# Reading the interface between a minibinder and glutathione S-transferase

The starting design is a 76-residue minibinder with four helices, modelled against glutathione S-transferase. Its second helix and the loop after it run through the middle of the interface, with the other helices adding contacts around them. All structures and binding effects here are computed estimates that experiments would have to confirm.

Target: MTRLFGFYTQNTLKCLYTLEELGTDYDFHLVDLFKGEQRQDDFLKLNPVGKVPVLQVGDESLFESGAICRYLANAAGSDSYPADPMDRAKVDQWMDFFSVHLGHWLNTQYFENVIKVKAQMGEPNMEKCAEARKFALTQMAIVDTHLAEHTYLCGDQLTIADLFAFAYIEQVEHLDFSWNDFPHAKAWFDRIESRGSIQRGRAKVTPL

Starting design: MSEKERRFEELEEELARYIERRGIDPETAQRLRLLVYVLFFARSMDDDVFEEFQEQNDSSDLADEASEFMREFYRR

The binder spans two main target patches, one around Phe7, Tyr8 and Phe34, the other from Tyr110 to Met121. Each design is compared with the parent sequence, meaning the best so far, and its substitutions carry forward only if predicted binding improves.

## Helix 4 and the middle of the interface

Ser60Arg replaces a helix 4 serine that only grazes target Phe34 and Lys35. Might this design bind more poorly?

Prediction: No; binding should be similar. Arginine brushes the same residues, suggesting a peripheral position.

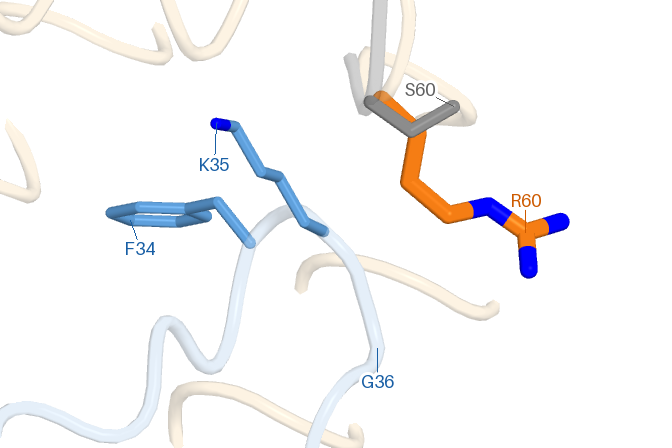
Ser60Arg near target Phe34 and Lys35, with the old side chain gray, the new one orange and target residues blue. These views use one predicted model apiece and draw its polar contacts as dashes; only those that persist from model to model count as bonds in the text.

Phe41Gln changes a helix 2 residue that nestles against target Tyr110, Val114, Lys118 and His174, its backbone hydrogen-bonded to Tyr110. Does that leave binding better or worse?

Prediction: Worse. No reliable bound arrangement emerges. Glutamine probably cannot replace the ring's broad nonpolar surface.

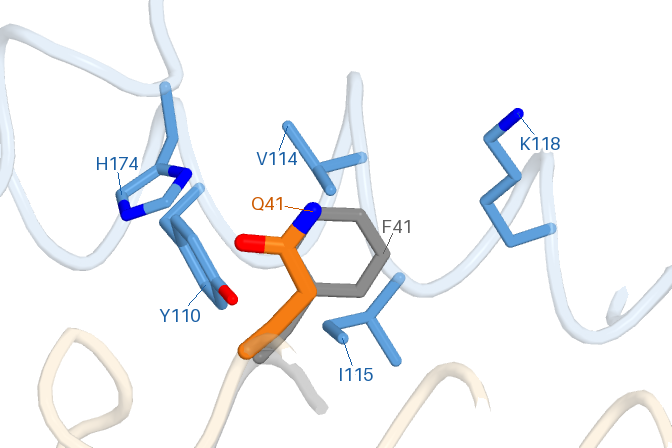
Phe41Gln among target Tyr110, Val114, Lys118 and His174.

Phe41Asn removes the same ring, while Asp48Asn neutralizes a helix 3 residue salt-bridged to target Lys51. Is binding lost?

Prediction: Yes, binding declines. The binder's placement becomes uncertain, and either the missing ring or the missing charge could be responsible.

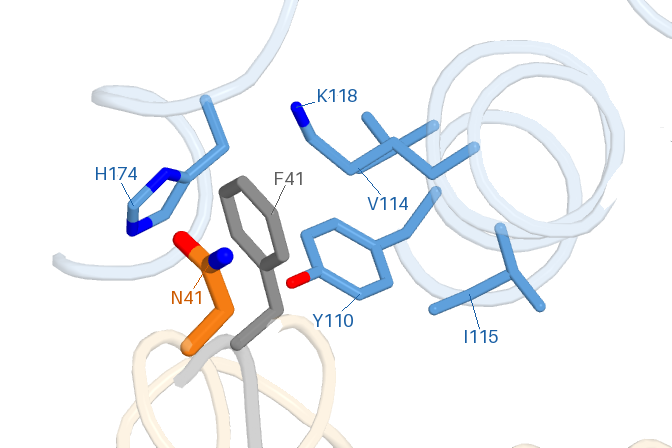
Phe41Asn among target Tyr110, Val114, Lys118 and His174.

## The central loop and its surrounding helices

Phe50Tyr adds a hydroxyl to a helix 3 ring touching target Phe7, Leu33 and Phe34. Tyr74Phe removes one from a helix 4 ring against target Thr206 and Pro207. If this design were made, would it lose grip?

Prediction: Yes, its grip would loosen. The modelled complex is too uncertain to show which hydroxyl matters.

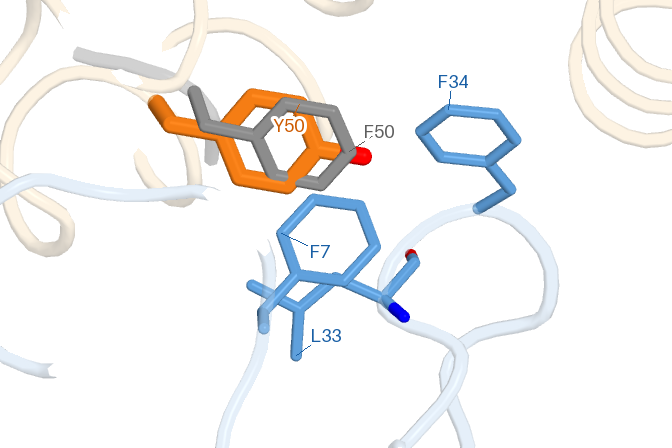
Phe50Tyr beside target Phe7, Leu33 and Phe34.

Asp46Ser shortens a loop residue that hydrogen-bonds to target Asn107. Does this design retain, exceed or fall short of the parent sequence's binding?

Prediction: It retains it. Serine only skims target Thr9, Gln10 and Asn107, so the aspartate's hydrogen bond appears dispensable.

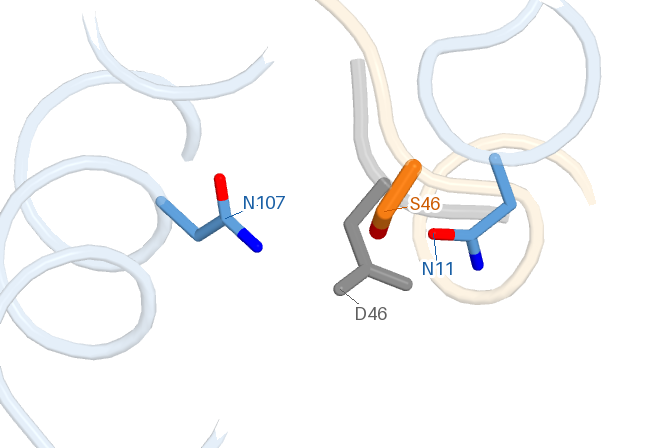
Asp46Ser near target Asn11 and Asn107.

Phe8Leu alters a helix 1 contact with target Lys118, and Arg71Met a helix 4 contact with target Leu208. Might the pair weaken binding?

Prediction: Yes, poorer binding is expected. The binder has no clear placement. Both new side chains are hydrophobic, so shape or charge may matter, but their effects cannot be separated.

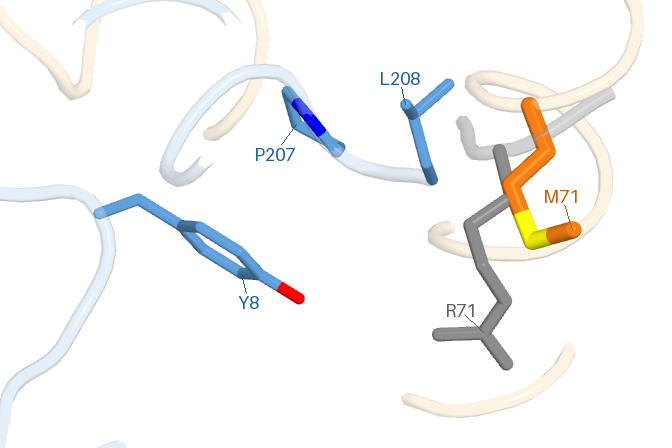
Arg71Met near target Tyr8, Pro207 and Leu208.

Asp47Val replaces a helix 3 residue hydrogen-bonded to target Thr9. Is binding better or worse?

Prediction: Neither; it looks about equal. Valine leans on target Leu33, perhaps offsetting the loss of that hydrogen bond and others nearby.

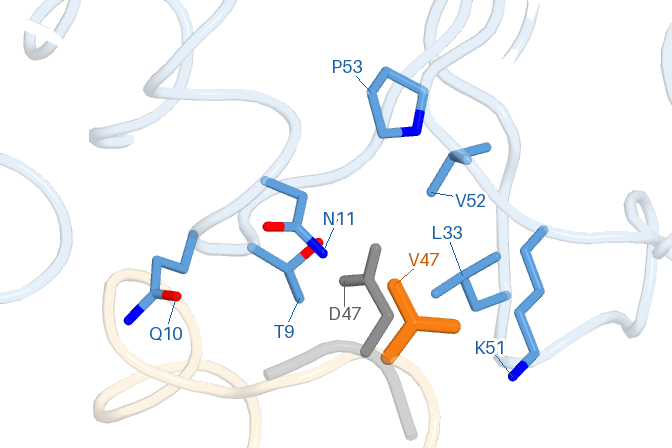
Asp47Val near target Thr9, Leu33 and Lys51.

Asp64Thr removes a helix 4 charge that pairs with target Lys35 but also sits near the like-charged target Asp32. Is binding lost?

Prediction: Yes, it declines. No dependable complex emerges. The salt bridge may outweigh the repulsion, and threonine's branched side chain may also suit the helix poorly.

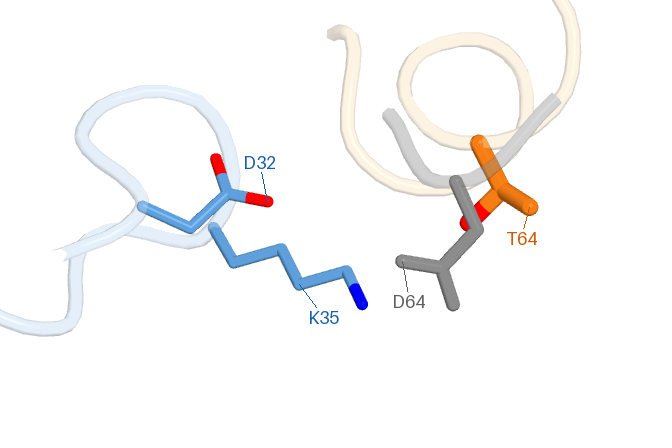
Asp64Thr beside target Asp32 and Lys35.

Phe50Tyr returns to the ring facing target Phe7, Leu33 and Phe34, now with Glu52His at a helix 3 position touching target Phe111. Would this design lose grip?

Prediction: No, its grip stays the same. Tyr50 keeps those neighbors and hydrogen-bonds to the backbone of target Tyr8, while His52 still meets Phe111. This casts suspicion on Tyr74Phe in the earlier pair, although His52 could be compensating here.

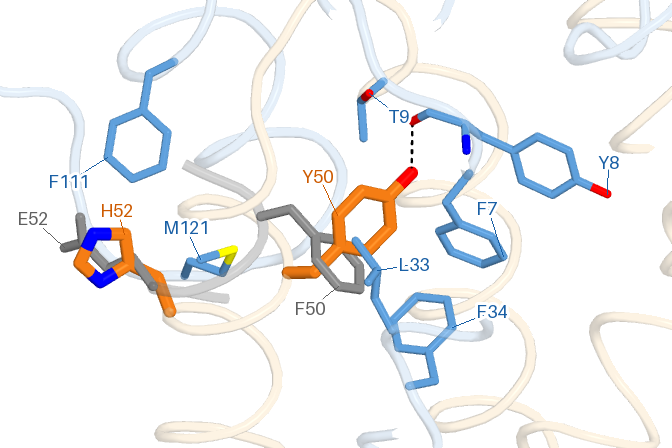
Phe50Tyr and Glu52His with target Phe7, Tyr8, Leu33, Phe34 and Phe111.

## Around the end of helix 2

Arg43Pro replaces an arginine whose backbone hydrogen-bonds to target Tyr8 and Gln10. Its side chain lies against target Leu13, Arg202 and Val205 and pairs with Glu170. Alongside it, Val49Asp changes a helix 3 contact with target Phe111 and Ile115. Does this design retain, exceed or fall short of the parent sequence's binding?

Prediction: It exceeds it, and both substitutions enter the parent sequence. Pro43 touches only target Val205, Asp49 keeps Phe111, and the backbone of binder Ser44 switches its hydrogen bond from target Gln10 to Gln171. Relief of repulsion from Arg202 is plausible, but neither substitution can be credited alone.

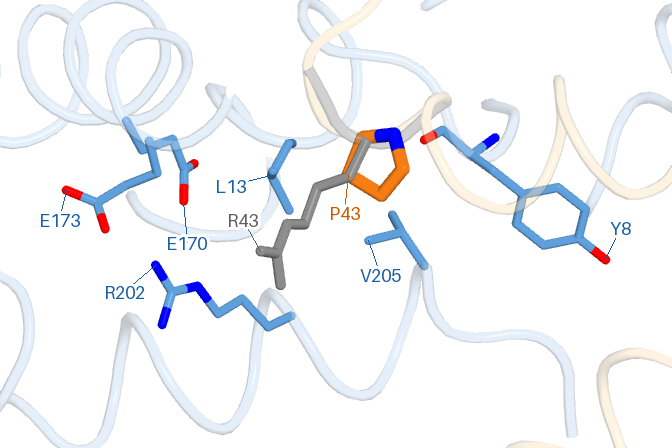
Arg43Pro near target Leu13, Glu170, Arg202 and Val205.

Gln30His changes a helix 2 residue hydrogen-bonded to target Gln120, while Pro43Tyr replaces the new proline beside target Val205. Might this design bind more poorly?

Prediction: Yes, poorer binding is expected. His30 hardly reaches Gln120. Tyr43 restores the backbone bonds to target Tyr8 and Gln10, contacts Leu13, Glu170 and Thr206, and hydrogen-bonds to His174. Those gains may not repay the bonds lost at binder positions 30, 44 and 71.

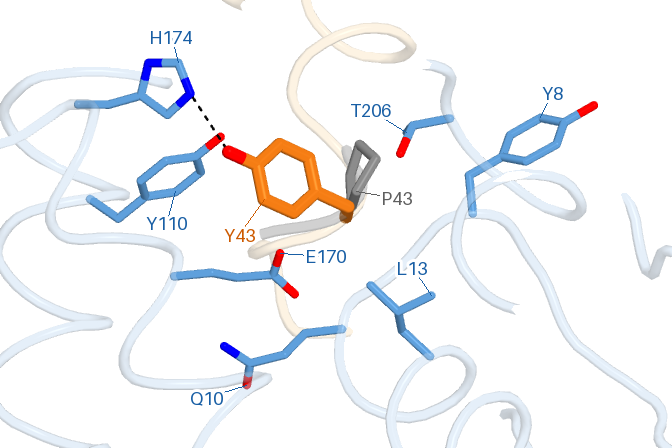
Pro43Tyr among target Tyr8, Gln10, Glu170 and His174.

Val38Asp puts a charge on helix 2 where valine lightly touches target Ala119. Does binding get better or worse?

Prediction: Far worse. The binder has no trustworthy placement. Valine's slight contact does not explain so large an effect, but burying a carboxylate near nonpolar surface could.

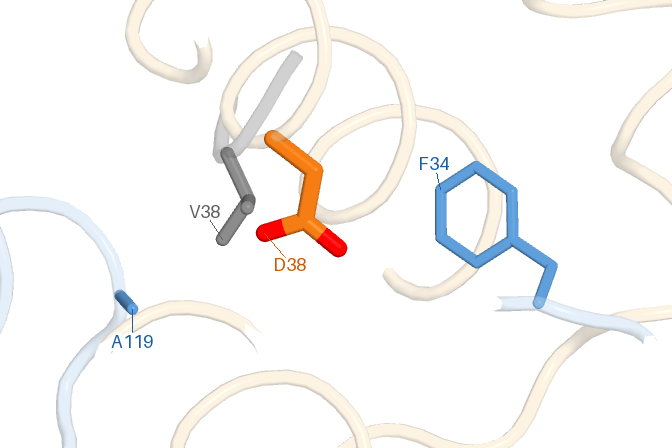
Val38Asp near target Phe34 and Ala119.

Phe41Tyr adds a hydroxyl to the ring against target Tyr110, Val114, Lys118 and His174. Is binding lost?

Prediction: No, it is preserved. Tyrosine keeps all those contacts. Set beside the glutamine and asparagine designs, this suggests the aromatic ring is what counts. The parent sequence keeps Phe41.

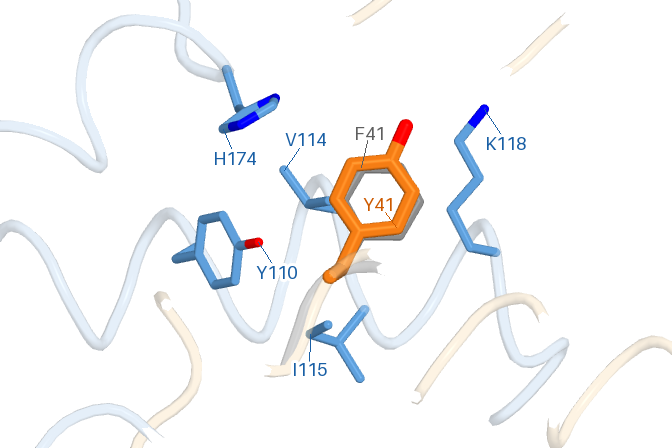
Phe41Tyr among target Tyr110, Val114, Lys118 and His174.

Met45Asn changes a loop residue that rests on target Ile115 and shares a backbone hydrogen bond with target Gln10. Would this design lose grip?

Prediction: Yes, its grip would loosen sharply. The bound geometry becomes uncertain. A short polar side chain is probably a poor substitute for methionine's hydrophobic reach.

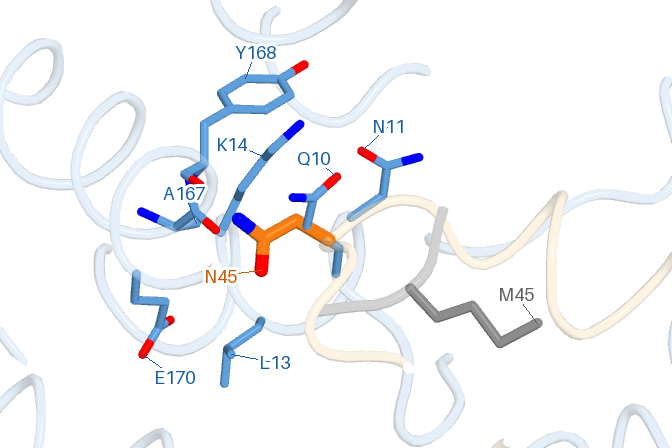
Met45Asn, laid onto the earlier design's pose, near target Gln10, Asn11, Leu13 and Glu170.

Met45Leu puts a branched hydrophobic residue at that same contact with target Gln10 and Ile115. Does it retain, exceed or fall short of the parent sequence's binding?

Prediction: It falls short. Leucine keeps both contacts, though binder Ser44 loses its bond to target Gln171. The contacts leave the cause unclear, but methionine's length and flexibility may matter as well as its hydrophobicity.

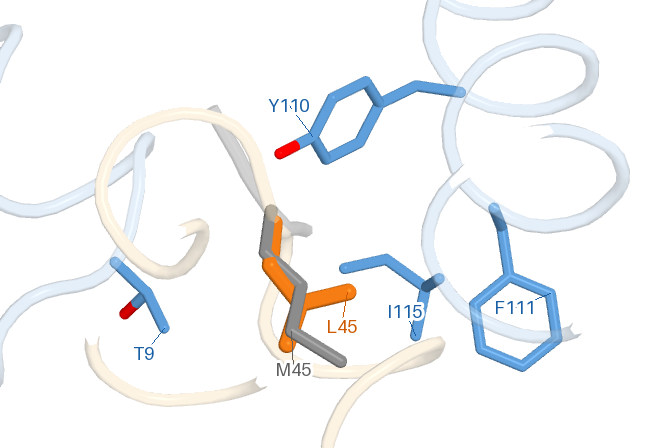
Met45Leu near target Tyr110, Phe111 and Ile115.

## Helices 3 and 4 around target Phe34

Ser67Tyr enlarges a helix 4 residue that just brushes target Pro207. Might this design bind more poorly?

Prediction: No; it should bind far better, and Tyr67 joins the parent sequence. The ring settles against target Phe7, Tyr8, Asp32 and Phe34, with a hydrogen bond to Asp32. It likely fills unused space beside an aromatic cluster while finding a polar partner.

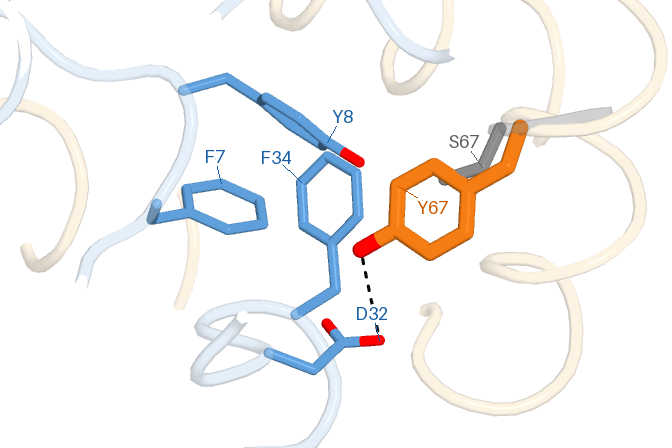
Ser67Tyr with target Phe7, Tyr8, Asp32 and Phe34.

Phe53Lys replaces a helix 3 ring touching target Phe34, Ala119 and Met121. Is binding better or worse?

Prediction: Far worse. No convincing complex emerges. The ring links nonpolar residues from both target patches, a setting that probably suits a charged lysine badly.

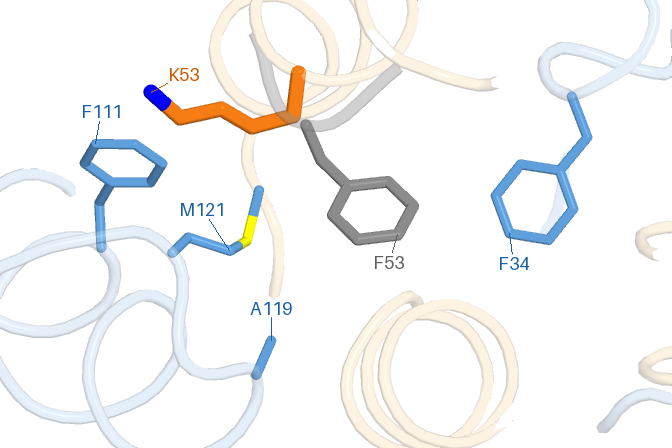
Phe53Lys near target Phe34, Phe111, Ala119 and Met121.

Phe50Val shrinks the helix 3 side chain now contacting target Phe7, Thr9, Leu33 and Phe34. Is binding lost?

Prediction: No, it is gained, and Val50 is carried forward. Valine keeps only Leu33 and Phe34, and some other contacts go, including binder Tyr67's with target Phe7. However, binder Val38 now meets target Phe34, binder Met45 reaches target Tyr110, and binder Pro43 gains a backbone bond to target Gln10. The smaller side chain may let the binder seat itself better.

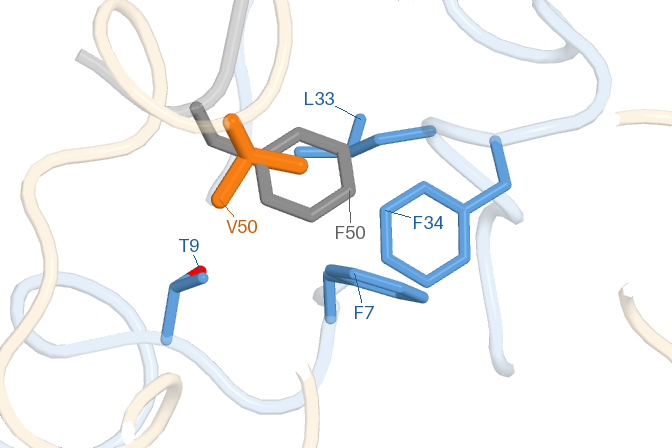
Phe50Val beside target Phe7, Thr9, Leu33 and Phe34.

## The whole interface

The best design carries Arg43Pro, Val49Asp, Phe50Val and Ser67Tyr. It is predicted to bind far better than the start, with a confidently modelled interface.

Final design: MSEKERRFEELEEELARYIERRGIDPETAQRLRLLVYVLFFAPSMDDDDVEEFQEQNDSSDLADEAYEFMREFYRR

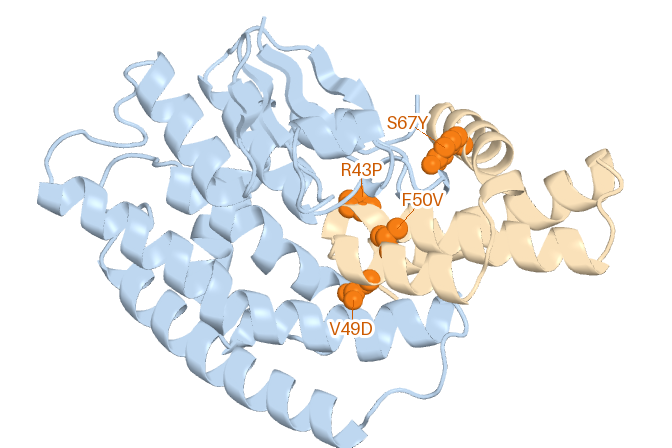
The final complex, with the target pale blue, the binder pale orange and side chains that differ from the start as orange spheres.

The predictions favor a binder with a well-fitted hydrophobic center: phenylalanine or tyrosine at 41, methionine at 45 and phenylalanine at 53, all facing the target's Tyr110 to Met121 patch. Around target Phe34, they favor valine at binder positions 38 and 50, and especially tyrosine at 67, which combines aromatic packing with a hydrogen bond.

They also favor keeping binder Asp64 opposite target Lys35, and taking Pro43 and Asp49 as a pair. Binder positions 46, 47 and 60 look more forgiving. The main things to avoid are a charge at 38 or 53, a polar amide at 41 or 45, and the assumption that a bigger side chain or an extra contact must improve predicted binding.